# A nanobody at a helix end of a VbhA domain-containing antitoxin

The surface covered by the nanobody comprised the end of a helix, the glycine-rich loop that follows it, and the two nearby chain termini of the target, a bacterial antitoxin VbhA domain-containing protein. All structures and binding effects described here were predicted by computation, and none was measured.

Target sequence: MGIKNDIEKFASDHKIALRDYQKSNLRNIEREYDGGKIDKDGVVNKVAFELKKEGRLLSSGEMRELKGKLH

Starting nanobody: QVQLVESGGGLVQAGGSLRLSCAASGRTVSSYTVGWFRQAPGKEREFVAAILSGDGSTYYADSVKGRFTISRDNAKNTVYLQMNSLKPEDTAVYYCAAKSESSGYGRLERYQYWGQGTQVTVSS

Predicted starting complex, target first:
């Protein structure tokens, strides 16, 4: 089970539609995490930035929720 | 379950080469993601290279890309780390480790089985 799947489930649970370019960027985020270049806080920050590009601003509570769902 | 034994460490001059071996027993090594990690004195253990279960995709820490090559010989149930163009900063105890999932290949906390380590010392 990969971290990209965790992020996609989070997005689905919050009714966030991901565009194709965002899905590609999630693959890159997953590679960075899997390779140990970033930690879970880094993942959450990068995901938050990604969603902001399409106008979705995560609350502090949602960011904590996302972090808690990362495996 | 799976047991891992490293070998091939030693003393080598800068610019030299070594090949480390990680011999697996108990289980087929290709069923595991195998990673090499290293720990220099006073530093935390860090990711070096991994070869993923199944298709054998490989990944490297930036500090070793182009110099180190990880490979797997299924007939010998062994994973190798070929280290070329060695530098003094490569000096460390090198550990091989195994886990079943391919995700988190560079995250040491995800590895379930560990060898005891082999010392590599690179002199100027």
């Amino acid at each position: 089970m990969g971290i990209k799947n965790d992020i996609e489930k989070f997005a689905s649970d919050h009714k966030i539609a991901l565009r194709d370019y965002q899905k590609s960027n999630l693959r890159n985020i997953e590679r960075e995490y899997d390779g140990g270049k970033i930690d879970k806080d880094g993942v959450v920050n990068k995901v938050a930035f990604e969603l902001k590009k399409e106008g979705r601003l995560l609350s502090s509570g949602e960011m904590r929720e996302l972090k808690g769902k990362l495996h | 379950q799976v047991q891992l034994v490293e070998s091939g460490g030693g003393l080598v001059q800068a610019g030299g080469s070594l090949r480390l071996s990680c011999a697996a027993s108990g289980r087929t090594v290709s069923s595991y993601t195998v990673g090499w990690f290293r720990q220099a004195p006073g530093k935390e253990r860090e990711f070096v290279a991994a070869i993923l279960s199944g298709d054998g995709s490989t990944y490297y820490a930036d500090s070793v890309k182009g110099r180190f090559t990880i490979s797997r010989d299924n007939a010998k149930n062994t994973v190798y780390l070929q280290m070329n163009s060695l530098k003094p900063e490569d000096t460390a105890v090198y550990y091989c480790a195994a886990k079943s999932e391919s995700s988190g290949y560079g995250r040491l906390e995800r590895y379930q089985y560990w060898g005891q380590g082999t010392q590599v010392t690179v002199s100027s």

Numbering runs sequentially along each chain rather than following an antibody scheme. Residues numbered 100 to 110 all belong to the binder's third hypervariable loop, CDR3.

In the starting model, the backbone of binder Gly104, Tyr105 and Gly106 hydrogen-bonded to target Asp34 at the helix end. Tyr105 also lay against target Asp34 and Gly35 and bonded to the backbone of Arg31. Binder Arg107 engaged target Tyr33 and Ile38, and Arg110 reached Tyr33 and the C-terminal His71. In the framework, binder Asp62 formed a salt bridge with target Lys37. Each step was made on, and compared with, the best design so far, called the reference.

## CDR3 at the helix end

Step 1 combined S103D, Y105T and G106E, and the variant ranked far lower. No reliable binding mode was found. Threonine lacked the ring that had covered target Asp34 and Gly35, and the new carboxylates may have been repelled by Asp34, but these effects could not be separated. The starting design remained the reference.

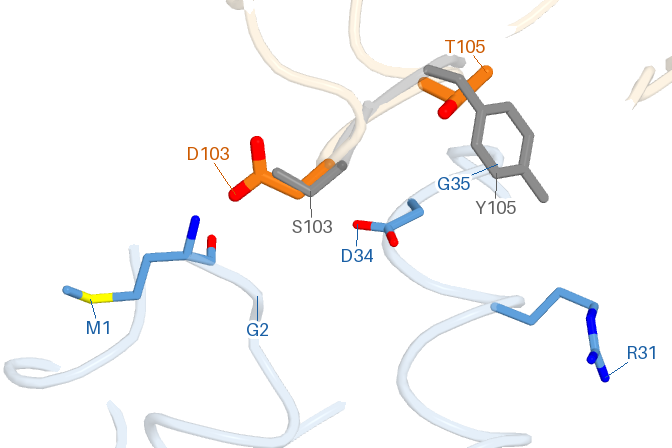
Y105T and S103D laid onto the earlier pose near target Arg31, Asp34 and Gly35, with old side chains gray, new ones orange and target residues blue. In every panel, a dashed line is a polar contact in that particular model; the text counts only contacts that most of the models share.

Step 2 introduced S103R and G104Y, and the modelled interface improved. Ser103 had only grazed the target, whereas arginine rested on Gly2 and formed salt bridges with the acidic Glu30 and Asp34. Tyr104 gave up the glycine's backbone bond to Asp34 but packed against target Tyr33 and hydrogen-bonded to the backbone of His71. Although binder Arg110 lost its bond to Tyr33, both substitutions were carried forward.

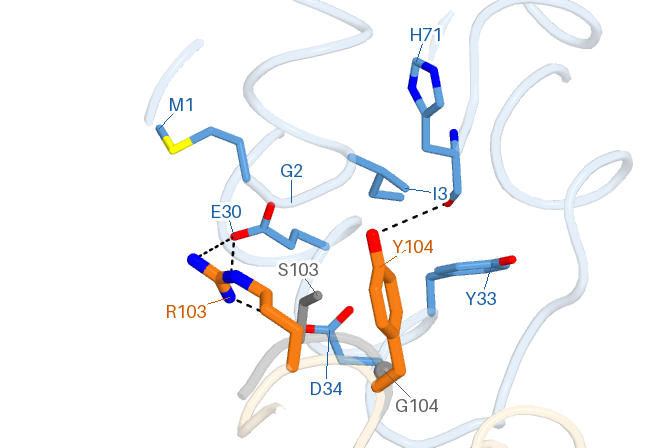
G104Y and S103R beside target Gly2, Glu30, Tyr33, Asp34 and His71.

In step 3, Y104N was disfavored by the calculation. Asparagine only brushed target Tyr33 and Asp34, losing the ring packing and the bond to His71. Binder Arg110 regained its bond to Tyr33 without making up the difference, which suggested that the tyrosine contributed in its own right.

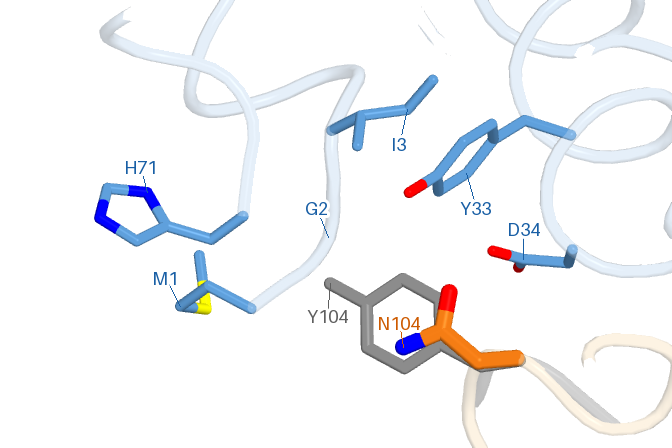
Y104N near target Tyr33, Asp34 and His71.

Step 4 made R110S, which was predicted to bind far worse. Arginine had reached the backbone of target His71, and with serine the complex could not be modelled reliably. A long, positive side chain plausibly suited the chain end, where a free carboxylate lies.

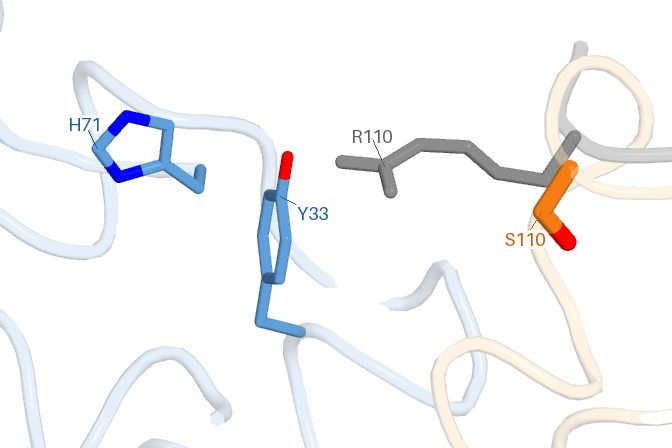
R110S with target Tyr33 and His71.

With Y105S and G106F in step 5, the modelled interface deteriorated sharply, leaving no dependable pose. Serine removed the ring over target Asp34 and Gly35, while phenylalanine added bulk where the binder backbone closely approached Asp34. Either could have been responsible.

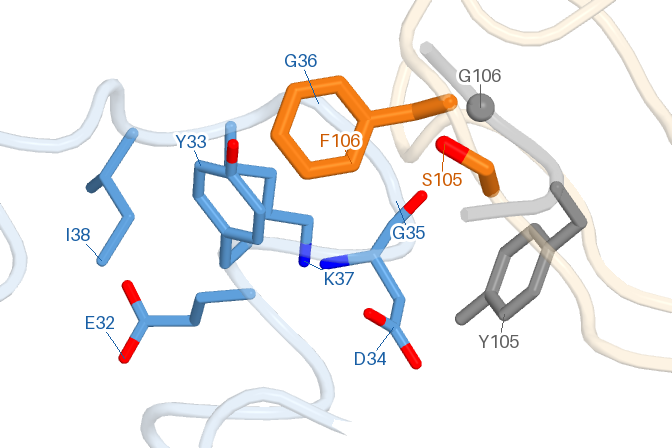
Y105S and G106F laid onto the earlier pose beside target Tyr33, Asp34, Gly35 and Gly36.

Step 6 brought together R103F, Y105S and R110K and ranked far below the reference. The placement of the nanobody became uncertain. The charge facing target Glu30 and Asp34, the ring over Gly35 and the guanidinium group at His71 had all been removed at once, so no single cause could be assigned.

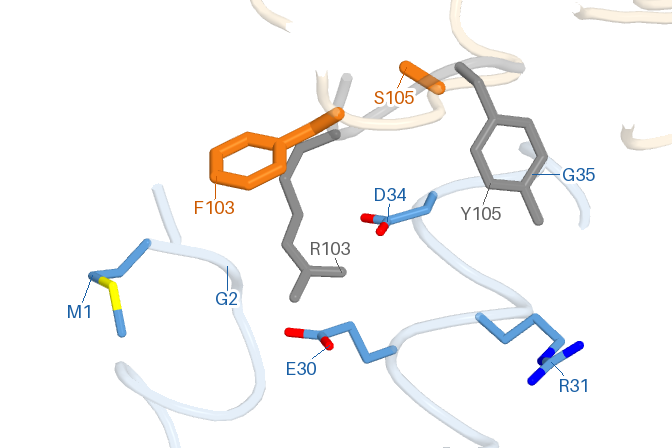
R103F and Y105S laid onto the earlier pose near target Glu30, Asp34 and Gly35.

In step 7, the pair R103K and Y105A was strongly disfavored and produced no trustworthy complex. Lysine preserved the charge facing target Glu30 and Asp34, whereas alanine offered little to cover Asp34 and Gly35. Loss of the ring was the likelier cause, although it was not isolated.

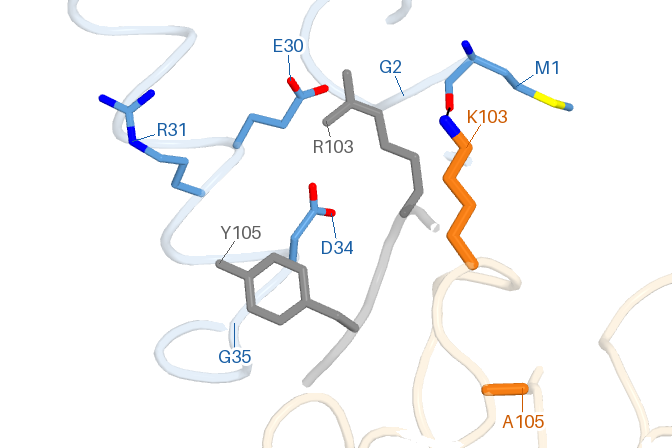
R103K and Y105A near target Glu30, Asp34 and Gly35.

## The surface around target Tyr33 and His71

Step 8 made Y104I, and the design ranked far lower, with no well-defined binding mode. Isoleucine had neither a flat ring to lay against target Tyr33 nor a hydroxyl to offer His71. Because glycine and asparagine had both allowed a pose here, its branching next to the backbone may also have hindered the loop.

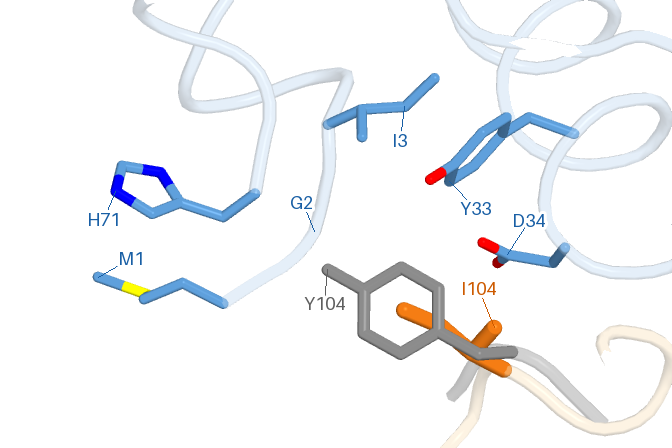
Y104I beside target Tyr33, Asp34 and His71.

Step 9 paired Y104W with G106N, a combination predicted to bind much worse. It could not be placed with confidence. The larger indole might not have fitted between target Tyr33 and His71, or asparagine might have disturbed the backbone bond from position 106 to Asp34.

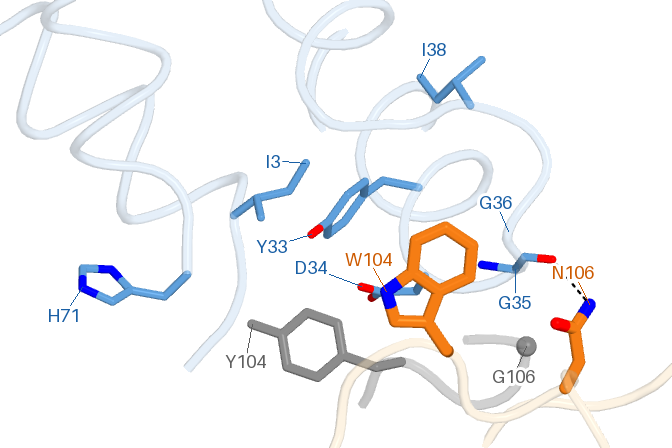
Y104W and G106N near target Tyr33, Asp34, Gly36 and His71.

With R107K in step 10, the modelled interface deteriorated. Lysine still packed against target Tyr33 and Gly36 and bonded to the backbone of Ile38, but the bond to the Tyr33 backbone disappeared. Charge alone seemed insufficient, probably because arginine's broad guanidinium group could bridge carbonyls that a single amine could not.

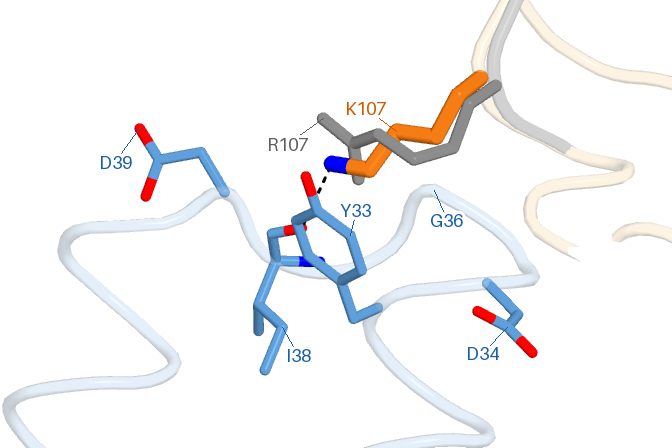
R107K beside target Tyr33, Gly36 and Ile38.

Step 11 combined R103K and R110S, which the calculation strongly disfavored. No credible pose emerged. R110S alone had done the same, presumably by losing its reach to target His71, so little was learned about lysine opposite Glu30 and Asp34.

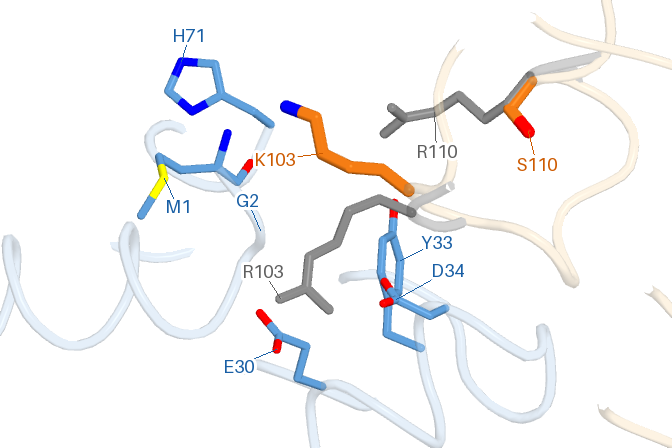
R103K and R110S laid onto the earlier pose near target Glu30, Asp34 and His71.

## The patch at target Gly35 and the flank of CDR3

Step 12 made Y105W, and the variant was predicted to bind better. Tryptophan kept the backbone bond to target Asp34 and the packing on Asp34 and Gly35, and extended that packing to Arg31. A glycine leaves the helix backbone exposed, and the broader ring probably covered this flat patch more fully. The variant became the reference.

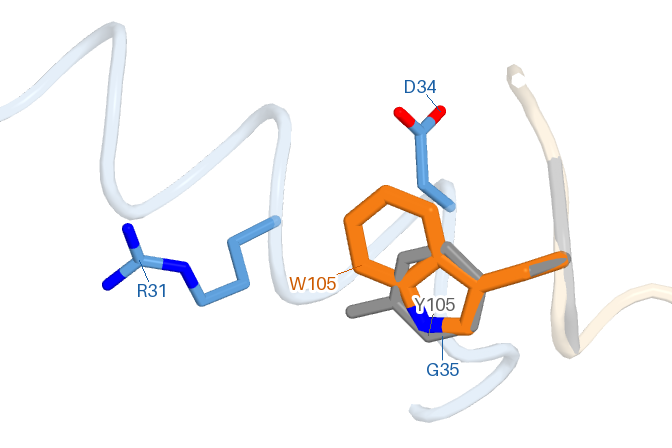
Y105W against target Arg31, Asp34 and Gly35.

In step 13, S100E left the ranking essentially unchanged. Neither serine nor glutamate made lasting contact with the target, consistent with a position outside the interface. The substitution was not retained.

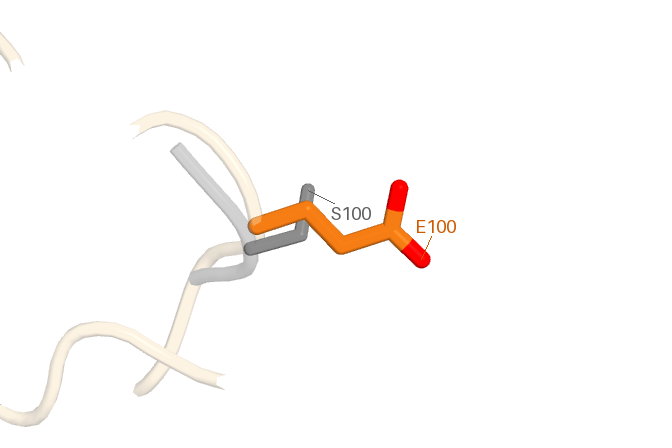
S100E, with no target residue close enough to be drawn.

Step 14 introduced W105R, which ranked far lower and gave no convincing pose. A flexible, charged side chain apparently could not replace the ring over target Gly35, even with the acidic Asp34 nearby. Repulsion from target Arg31 may have contributed.

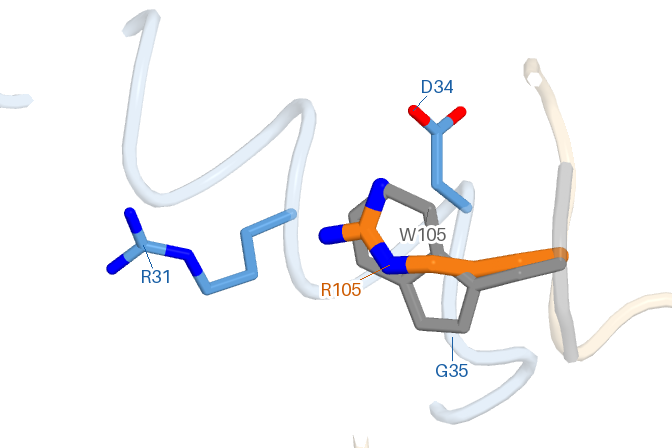
W105R laid onto the earlier pose near target Arg31, Asp34 and Gly35.

With S102D and R103S in step 15, the design ranked about level with the reference. Position 102 stayed clear of the target. Serine at 103 gave up the salt bridges to target Glu30 and Asp34, while binder Tyr104 gained a backbone bond to Asp34. The salt bridges therefore appeared dispensable in this setting. The reference was unchanged.

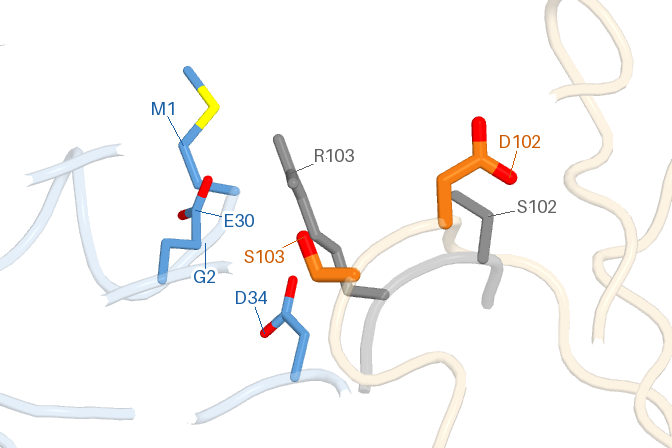
R103S and S102D near target Gly2, Glu30 and Asp34.

Step 16 combined E101G, S102D and R103S and was favored by the calculation. The salt bridges were again exchanged for the Tyr104 backbone bond to target Asp34, and binder Arg110 now recovered its bond to Tyr33. Only E101G distinguished this variant from the previous one, yet neither glutamate nor glycine at 101 held a steady target contact. Its effect was presumably indirect, perhaps through loop flexibility or removal of negative charge. All three substitutions were carried forward.

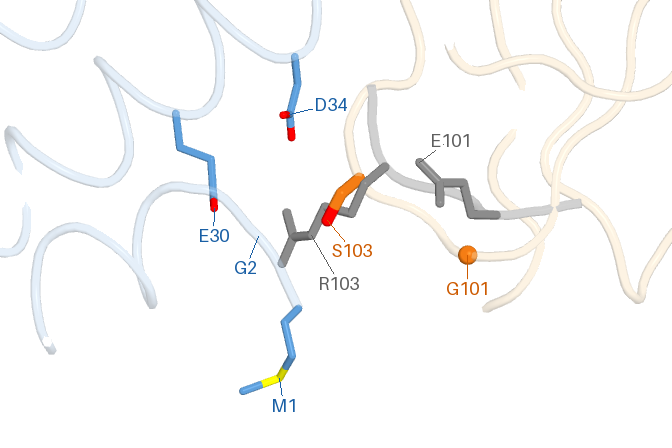
R103S and E101G near target Gly2, Glu30 and Asp34.

Step 17 made S103R, Y104N and R110F, and the modelled interface deteriorated greatly. Arg103 restored the salt bridges to target Glu30 and Asp34, and binder Tyr59 came to rest against target Arg31. However, Asn104 kept only its backbone bond to Asp34, and Phe110 made no persistent contact. Both positions thus released target Tyr33 and His71, a loss that the gains apparently could not offset.

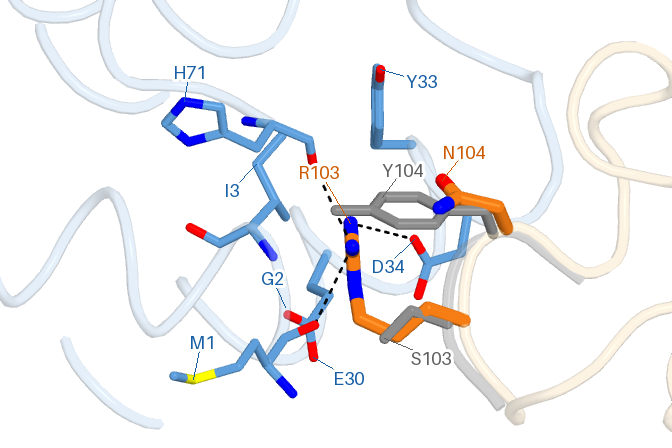
S103R and Y104N near target Glu30, Tyr33, Asp34 and His71.

## The resulting interface

The best design overall came from step 16. It differed from the start by E101G, S102D, G104Y and Y105W, with position 103 back at serine. It ranked far higher than the starting nanobody, although its predicted interface was only moderately confident.

Final nanobody: QVQLVESGGGLVQAGGSLRLSCAASGRTVSSYTVGWFRQAPGKEREFVAAILSGDGSTYYADSVKGRFTISRDNAKNTVYLQMNSLKPEDTAVYYCAAKSGDSYWGRLERYQYWGQGTQVTVSS

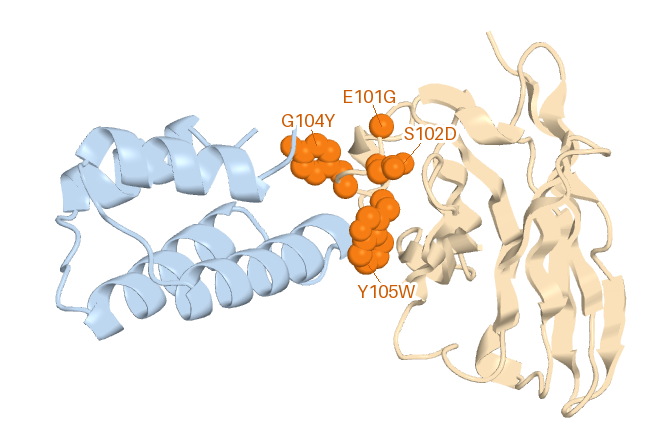
The whole final complex, with the target pale blue, the binder pale orange and the side chains that differ from the start as orange spheres.

The predictions favored a CDR3 whose backbone at positions 104 to 106 hydrogen-bonded to target Asp34, with aromatic side chains covering the neighboring surface. Tyrosine suited position 104, packing on target Tyr33 and bonding to His71, and tryptophan suited 105, spanning Arg31, Asp34 and Gly35. Arginine was preferred at 107, for the backbone of target Tyr33 and Ile38, and at 110, for Tyr33 and His71. Glycine remained the safest choice at 106, although it was never replaced alone. The framework salt bridge from Asp62 to target Lys37 persisted but was not tested.

On the flank of the loop, the calculation favored glycine at 101 alongside Asp102 and Ser103, and did not require a positive charge at 103. The substitutions it argued against were asparagine or isoleucine at 104, loss of the aromatic ring at 105, and replacement of the arginine at 107 or 110, even by lysine in the case of 107.